# Fitting a nanobody to a charged surface of YusQ

A charged protein surface is a demanding partner, because its polar groups are already well served by water. A binder must replace the hydrogen bonds it displaces while finding some nonpolar surface to cover. The site on YusQ, a putative bacterial tautomerase, posed this problem across helices and loops that mix acidic and basic side chains with alanine, proline and glycine.

The target sequence was: MPLTRIALRAGKPAEYRKALADGIQRSLVDTFNVPKDDMFMLITEHEPGNLIYDRHYLNIERSDDFVVIQLTVSNTRTLEQKKALYRRIVDELAESPGLRREDVFINLVEVEKENWSFGNGLCQYSRSSV

The starting nanobody was: EVQLQASGGGLVQAGGSLRLSCAASGRRSRGRQRAWFRQAPGKEREFVTAIRWILGETSYTDSVKGRFTISRDNAKNTVYLEMNSLKPEDTAVYYCATRAGATLEELRDLDGFDYWGQGTQVTVSS

Structure prediction before any mutation:
């Protein structure tokens, strides 16, 4: 189950933000074998002065459409699955909502399964055997 | 696979008006950017106008600013080009095109577009 944070410049319409979320979800489903209904996302909008980035880092040209995607996932995927995820996200978002591949910044944060509590103060992924 | 169908061309006198339509169909066509290019006899295909589909941002070549308007109809998956105050130099085949992902400036470059309509002839008589 992933937790997804999407940060972008304020002023994009709701349809644009929905397309970002949907494209990332499809990518997770297809490359990380995430169940289709496992969706937890936070979208934050930033005034220009609150989204600060190097427009040319590693010779990649970034525009005002720059988006940060931070994904927190359990540490159960291979490097090849991670590479496939990165490629799929940029391809999905280029088709809808039409985001340049250069404007997609992805950070993947891996955690142990025990680092999740989905509610009730319980560690649902822990084994309950004595 | 996106399919584009342009229509609405014709013969018109200078100062007249035409409305071009370009309907899109196919898998994932609805998020893609749309543009109009034109090609006059003996000339290279050139940028006319573009729209970032979901964002609604538009760009125009200088010679058509104030005379041409690009617009969209989401329900019909169709982009329009309203052409007013037409001049003989606007005579050309008009092509609609689509691409994934682009800034407004990148939409001026025809090399970025991967799907093209068949074109529709606009002829402006003096």
């Amino acid at each position: 189950m992933p937790l997804t944070r999407i940060a972008l410049r304020a002023g994009k319409p709701a349809e644009y933000r929905k397309a970002l979320a949907d494209g990332i979800q499809r990518s997770l489903v297809d490359t990380f074998n995430v169940p289709k209904d496992d969706m937890f996302m936070l979208i934050t909008e930033h005034e220009p002065g609150n989204l600060i980035y190097d427009r040319h880092y590693l010779n990649i040209e970034r525009s005002d459409d720059f988006v940060v995607i931070q994904l927190t996932v359990s540490n159960t995927r291979t490097l090849e699955q991670k590479k496939a995820l990165y490629r799929r996200i940029v391809d999905e978002l280029a088709e809808s909502p039409g985001l340049r591949r250069e404007d997609v910044f992805i950070n993947l944060v891996e955690v142990e399964k025990e680092n999740w509590s989905f509610g009730n103060g319980l560690c649902q992924y822990s084994r309950s055997s004595v | 696979e996106v399919q584009l169908q342009a229509s609405g061309g014709g013969l018109v006198q200078a100062g007249g008006s035409l409305r071009l339509s370009c309907a899109a169909s196919g898998r994932r066509s609805r998020g893609r950017q749309r543009a109009w290019f034109r090609q006059a006899p003996g000339k290279e295909r050139e940028f006319v106008t573009a729209i970032r589909w979901i964002l609604g941002e538009t760009s125009y070549t200088d010679s058509v600013k104030g005379r041409f308007t690009i617009s969209r109809d989401n329900a019909k998956n169709t982009v329009y080009l309203e052409m007013n105050s037409l001049k003989p130099e606007d005579t050309a085949v008009y092509y609609c095109a689509t691409r994934a992902g682009a800034t407004l400036e990148e939409l001026r470059d025809l090399d970025g577009f991967d799907y093209w309509g068949q074109g529709t002839q606009v002829t402006v008589s003096s």

All structures and binding effects here were computed, not measured, and may be mistaken. Residues are numbered sequentially along each chain, not by an antibody scheme. Each variant was made from, and compared with, the baseline, meaning the best design up to that point.

## The binder's CDR1 and CDR3 loops

The first variant had lysine in place of Arg32 in CDR1. The starting design had no reliable docked position, so the arginine's partners were unknown. The predicted effect was negative, and the change was dropped. The variant could not be placed reliably either, leaving no contacts to explain the difference.

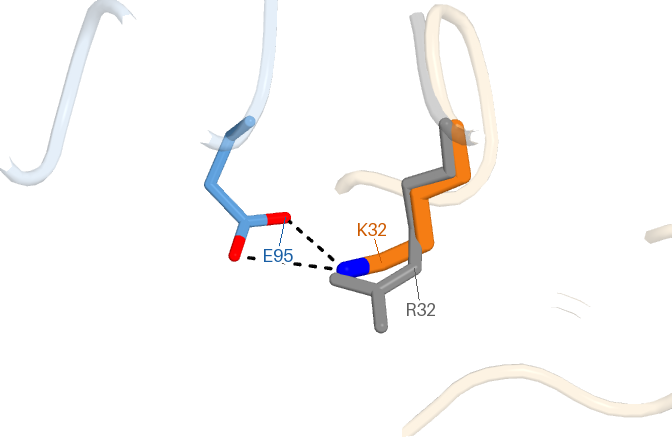
Lysine in place of Arg32 near the target's Glu95, with the old side chain gray, the new one orange and target residues blue. Here and below, any dashes link polar atoms that lie close in one sampled model; the text follows the consensus of the predictions, so the two can differ.

In CDR3, histidine was tried in place of Thr103, whose contacts were likewise unknown. This variant was predicted to bind more weakly and was set aside. Its position on the target remained uncertain, so no structural reason could be given.

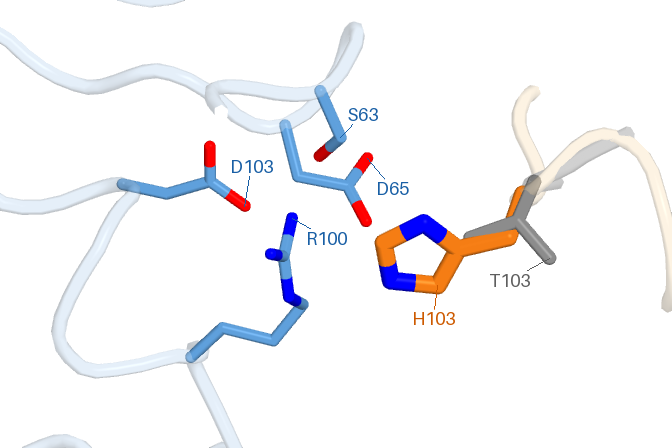
Histidine in place of Thr103 in superposed designs, with the target's Ser63, Asp65, Arg100 and Asp103.

Two changes then came together: glycine in place of Ser29 in CDR1 and tyrosine in place of Phe113 in CDR3. Neither old residue had known partners. The result was a large predicted gain, and the pair entered the baseline. The binder now had a well-defined position, with Gly29 grazing the target's Glu95 and Tyr113 making no lasting contact. Glycine may have let CDR1 bend into place, or tyrosine may have helped organize CDR3; their contributions could not be separated.

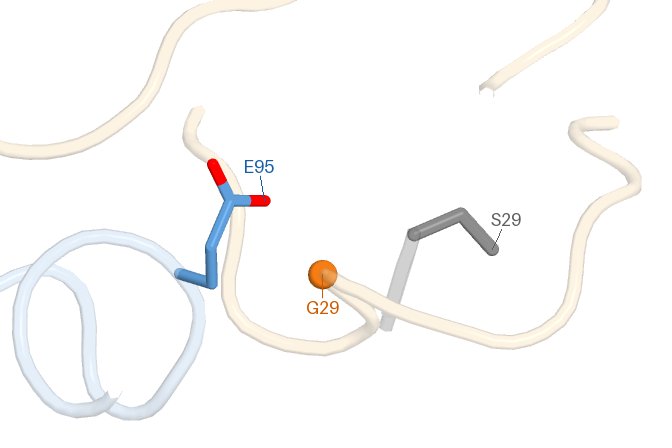
Glycine in place of Ser29 in superposed designs, with the target's Glu95.

## CDR1 beside the target's Glu95 and Gly98

Asparagine was put in place of Gly29, which lightly touched the target's Glu95. The change was predicted to impair binding, so glycine stayed. Asn29 found no steady partner, and the target's Glu95 lost its backbone hydrogen bond with the binder's Gly31 and its packing with Arg32, though it gained contact with Ala100. The binder's Arg28 also approached the like-charged Arg26 of the target. A side chain at position 29 probably shifted the surrounding loop.

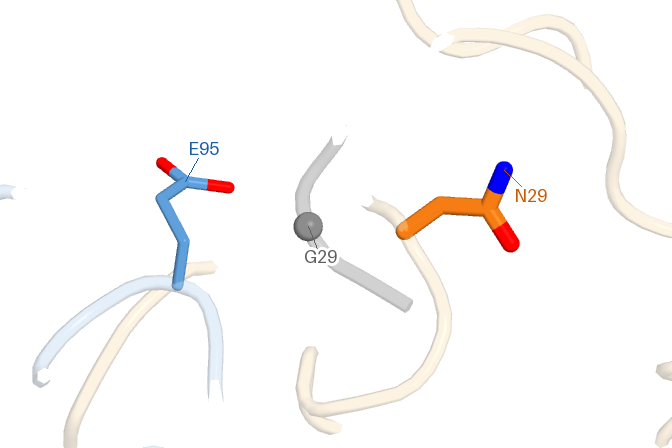
Asparagine in place of Gly29, with the target's Glu95.

The next variant combined tyrosine in place of Arg28, which brushed the target's Glu95, with proline in place of Gln33, which hydrogen-bonded to the backbone of the target's Gly98. It was predicted to bind much more weakly and was discarded. No dependable arrangement of the complex emerged. Proline cannot donate a hydrogen bond and constrains the backbone, while tyrosine removed a positive charge near a glutamate; either could have been responsible.

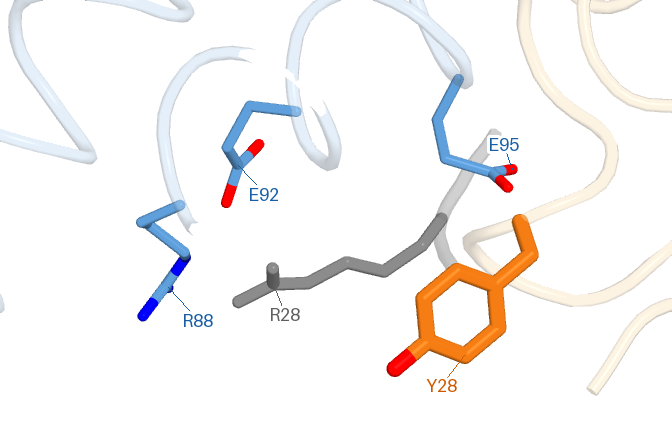
Tyrosine in place of Arg28 in superposed designs, with the target's Arg88, Glu92 and Glu95.

Histidine in place of Gln33 altered the same partner of the target's Gly98 backbone, this time alone. The variant was predicted to bind more tightly and became the baseline. His33 kept the hydrogen bond and also packed against Gly98, which gained a backbone hydrogen bond with the binder's Ala102. Glycine leaves its main chain exposed, and a flat, polar ring probably suited it by both covering it and bonding to it.

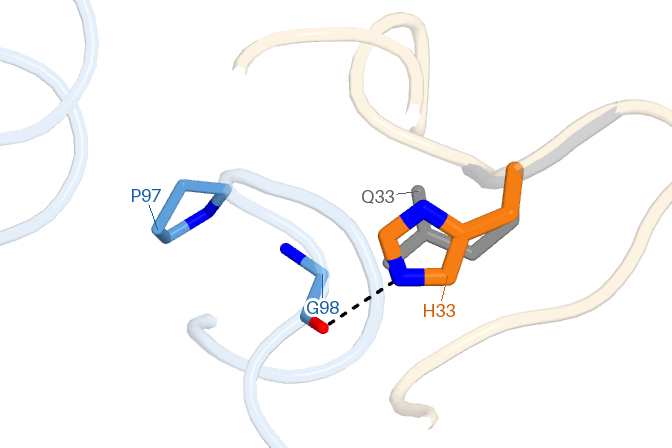
Histidine in place of Gln33, with the target's Pro97 and Gly98.

## CDR3 and CDR2 around the end of a target helix

Methionine was introduced in place of Ala100, a CDR3 residue resting against the target's Ala94. This was predicted to be strongly damaging, and alanine was retained. The binder no longer had a clear docking position. Two alanines in contact allow the main chains to come close, and a long side chain may have obstructed that approach.

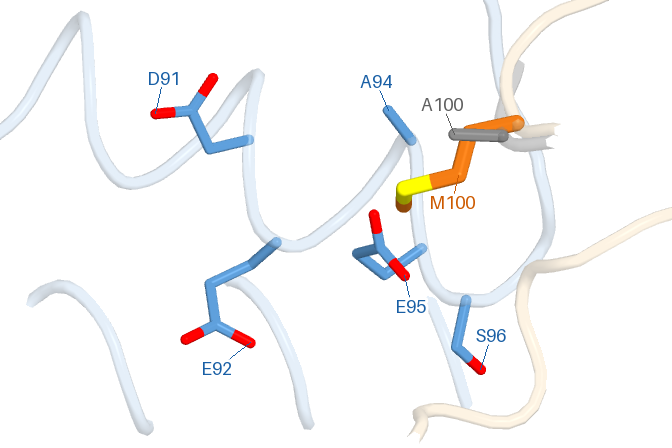
Methionine in place of Ala100 in superposed designs, with the target's Asp91, Ala94 and Glu95.

Aspartate in place of Glu106 shortened a side chain that both packed against the target's Arg100 and formed a salt bridge with it. A large predicted loss followed, and the change was rejected. The complex became too uncertain to assign contacts. Since the charge was unchanged, the likely issue was reach: glutamate's extra methylene may have been needed to lie along the arginine and meet its charged tip.

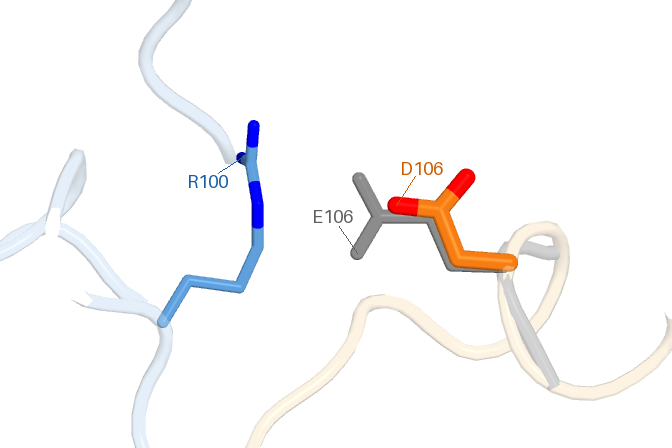
Aspartate in place of Glu106 in superposed designs, with the target's Arg100.

Another pair placed glycine in place of Arg52 in CDR2 and glutamine in place of Gly101 in CDR3. Arg52 had formed a salt bridge with the target's Asp65, and Gly101 a backbone hydrogen bond with the target's Ala94. The predicted effect was strongly negative, so neither change was kept. With no credible docked structure, the cause could have been the missing ion pair, crowding where glycine had been, or both.

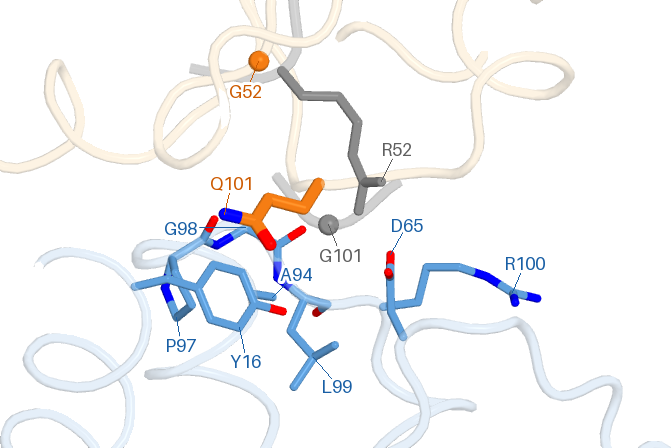
Glycine in place of Arg52 and glutamine in place of Gly101 in superposed designs, with the target's Asp65, Ala94 and Gly98.

Glutamine was then tried in place of Ala100, the residue packed against the target's Ala94. The variant was predicted to bind more weakly, leaving the baseline as it was. Gln100 packed against the target's Ala94 and Glu95 and hydrogen-bonded to its Glu95 and Arg101, while the binder's Leu55 reached the target's Pro13. However, the backbone bond between the binder's Ala102 and the target's Gly98 disappeared. As with methionine, extra bulk probably displaced CDR3, at a cost the added contacts did not repay.

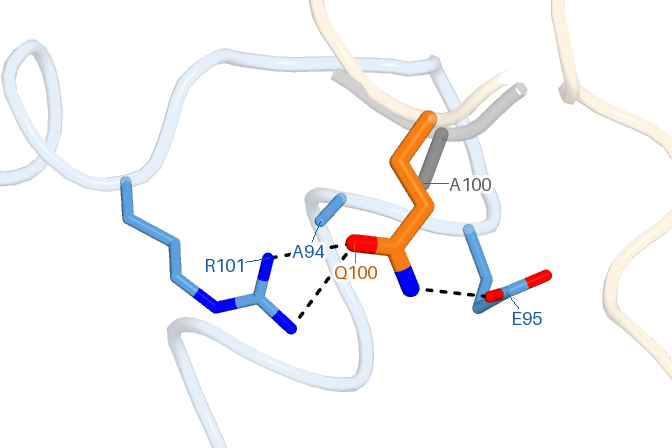
Glutamine in place of Ala100, with the target's Ala94, Glu95 and Arg101.

## CDR1 and CDR2 facing the target's acidic residues

One variant carried histidine in place of Arg28, which lightly contacted the target's Glu95, and leucine in place of Arg52, the salt-bridge partner of the target's Asp65. Together they were predicted to impair binding severely and were abandoned. The binder could not be positioned with confidence. Losing positive charge beside acidic residues was a plausible cause, but neither arginine was ever changed alone.

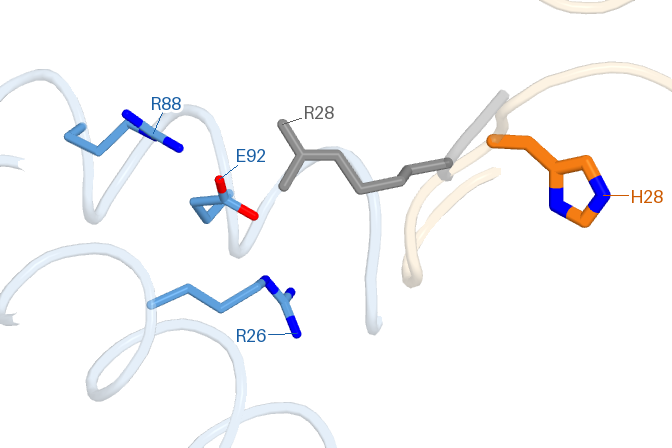
Histidine in place of Arg28 in superposed designs, with the target's Arg26, Arg88 and Glu92.

Glutamine in place of Gly31 added a side chain where the binder's backbone hydrogen-bonded to that of the target's Glu95. The predicted loss was large, and glycine remained. No settled binding arrangement was found. The loop may have needed glycine's small size or its unusual backbone angles to approach the helix.

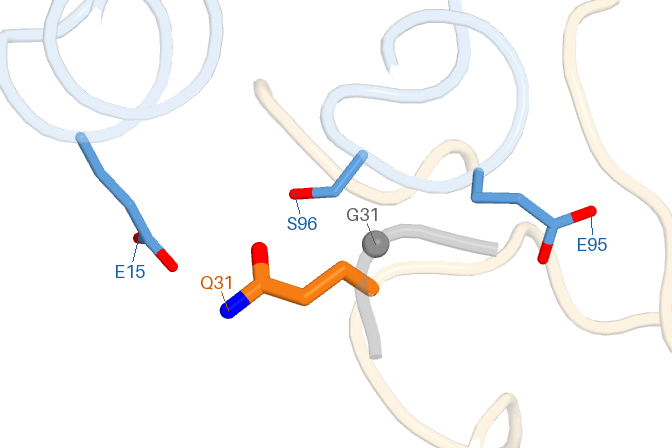
Glutamine in place of Gly31 in superposed designs, with the target's Glu15, Glu95 and Ser96.

## Along the CDR3 loop

Arginine in place of Glu105 reversed the charge of a residue with no steady target contact. The change was predicted to be advantageous and joined the baseline. Arg105 had no lasting partner either, and the only new feature was a normally unfavorable approach of the binder's Arg52 to the target's Lys12. The contacts did not explain this result.

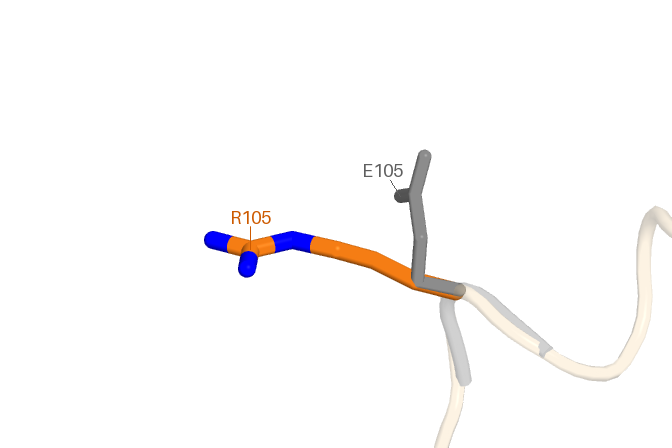
Arginine in place of Glu105, with no target residue close enough to be drawn.

Serine was put in place of Ala102, whose backbone hydrogen-bonded to that of the target's Gly98. The predicted effect was negative, and the change was not adopted. The backbone bond survived, so the contacts offered no explanation, although a hydroxyl shielded from water without a new partner could have been costly.

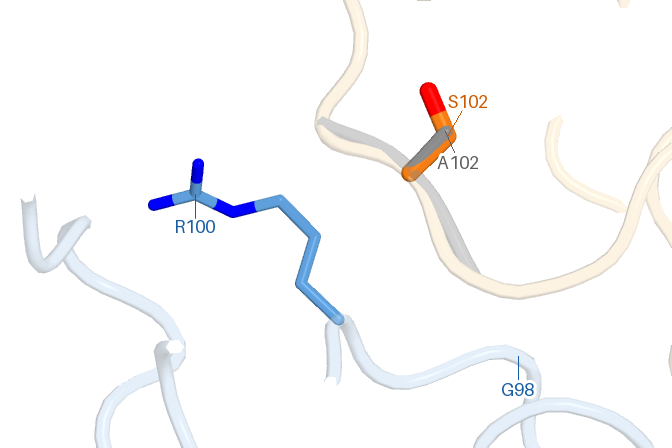
Serine in place of Ala102, with the target's Gly98 and Arg100.

Lysine in place of Ala100 was combined with glutamine in place of Gly101. Both old residues met the target's Ala94, the first by packing and the second through a backbone hydrogen bond. This variant was predicted to bind far more weakly and was not carried forward. Its placement was unresolved. Crowding would fit the earlier variants at these positions, though neither change could be singled out.

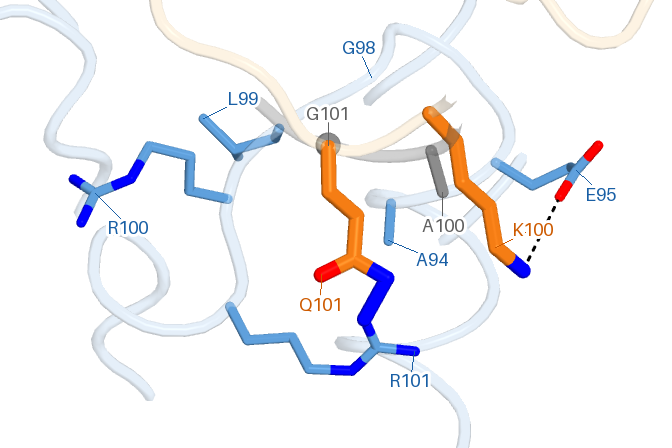
Lysine in place of Ala100 and glutamine in place of Gly101 in superposed designs, with the target's Ala94, Glu95 and Arg101.

## The interface as a whole

The best design carried Gly29, His33, Arg105 and Tyr113. It had a confidently modelled interface and was predicted to bind much more tightly than the starting nanobody.

Its sequence was: EVQLQASGGGLVQAGGSLRLSCAASGRRGRGRHRAWFRQAPGKEREFVTAIRWILGETSYTDSVKGRFTISRDNAKNTVYLEMNSLKPEDTAVYYCATRAGATLRELRDLDGYDYWGQGTQVTVSS

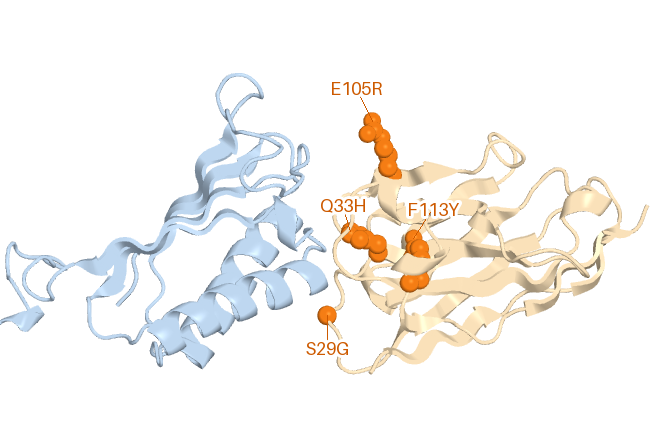
The whole final complex, with the target pale blue, the binder pale orange and side chains that differ from the start as orange spheres.

The predictions favored close main-chain contact with the target from Ala94 to Gly98. The binder's Gly31 and Arg32 made backbone bonds to the target's Glu95, Gly101 to its Ala94, and Ala102 to its Gly98. Small residues suited this approach: glycine at binder positions 29, 31 and probably 101, and alanine at 100 and 102. At position 33, histidine offered a ring that could both pack and donate a hydrogen bond.

Around this core, the predictions favored long, complementary charged side chains. The binder's Glu106 paired with the target's Arg100, Arg52 with Asp65, and Arg28 and Arg32 with Glu95. Arg105 was preferred to glutamate for reasons left unclear. Several modelled contacts were never varied: the binder's Ile54 and Leu55 covered the target's Tyr16, Ile54 also touched its Pro97, and the framework's Arg72 and Asn74 engaged its Glu15.

The predictions argued against enlarging the small loop residues, shortening Glu106 or trading a backbone hydrogen bond for extra side-chain contacts. Less certainly, since the evidence came from paired changes, they also disfavored proline at position 33 and the removal of Arg28 or Arg52.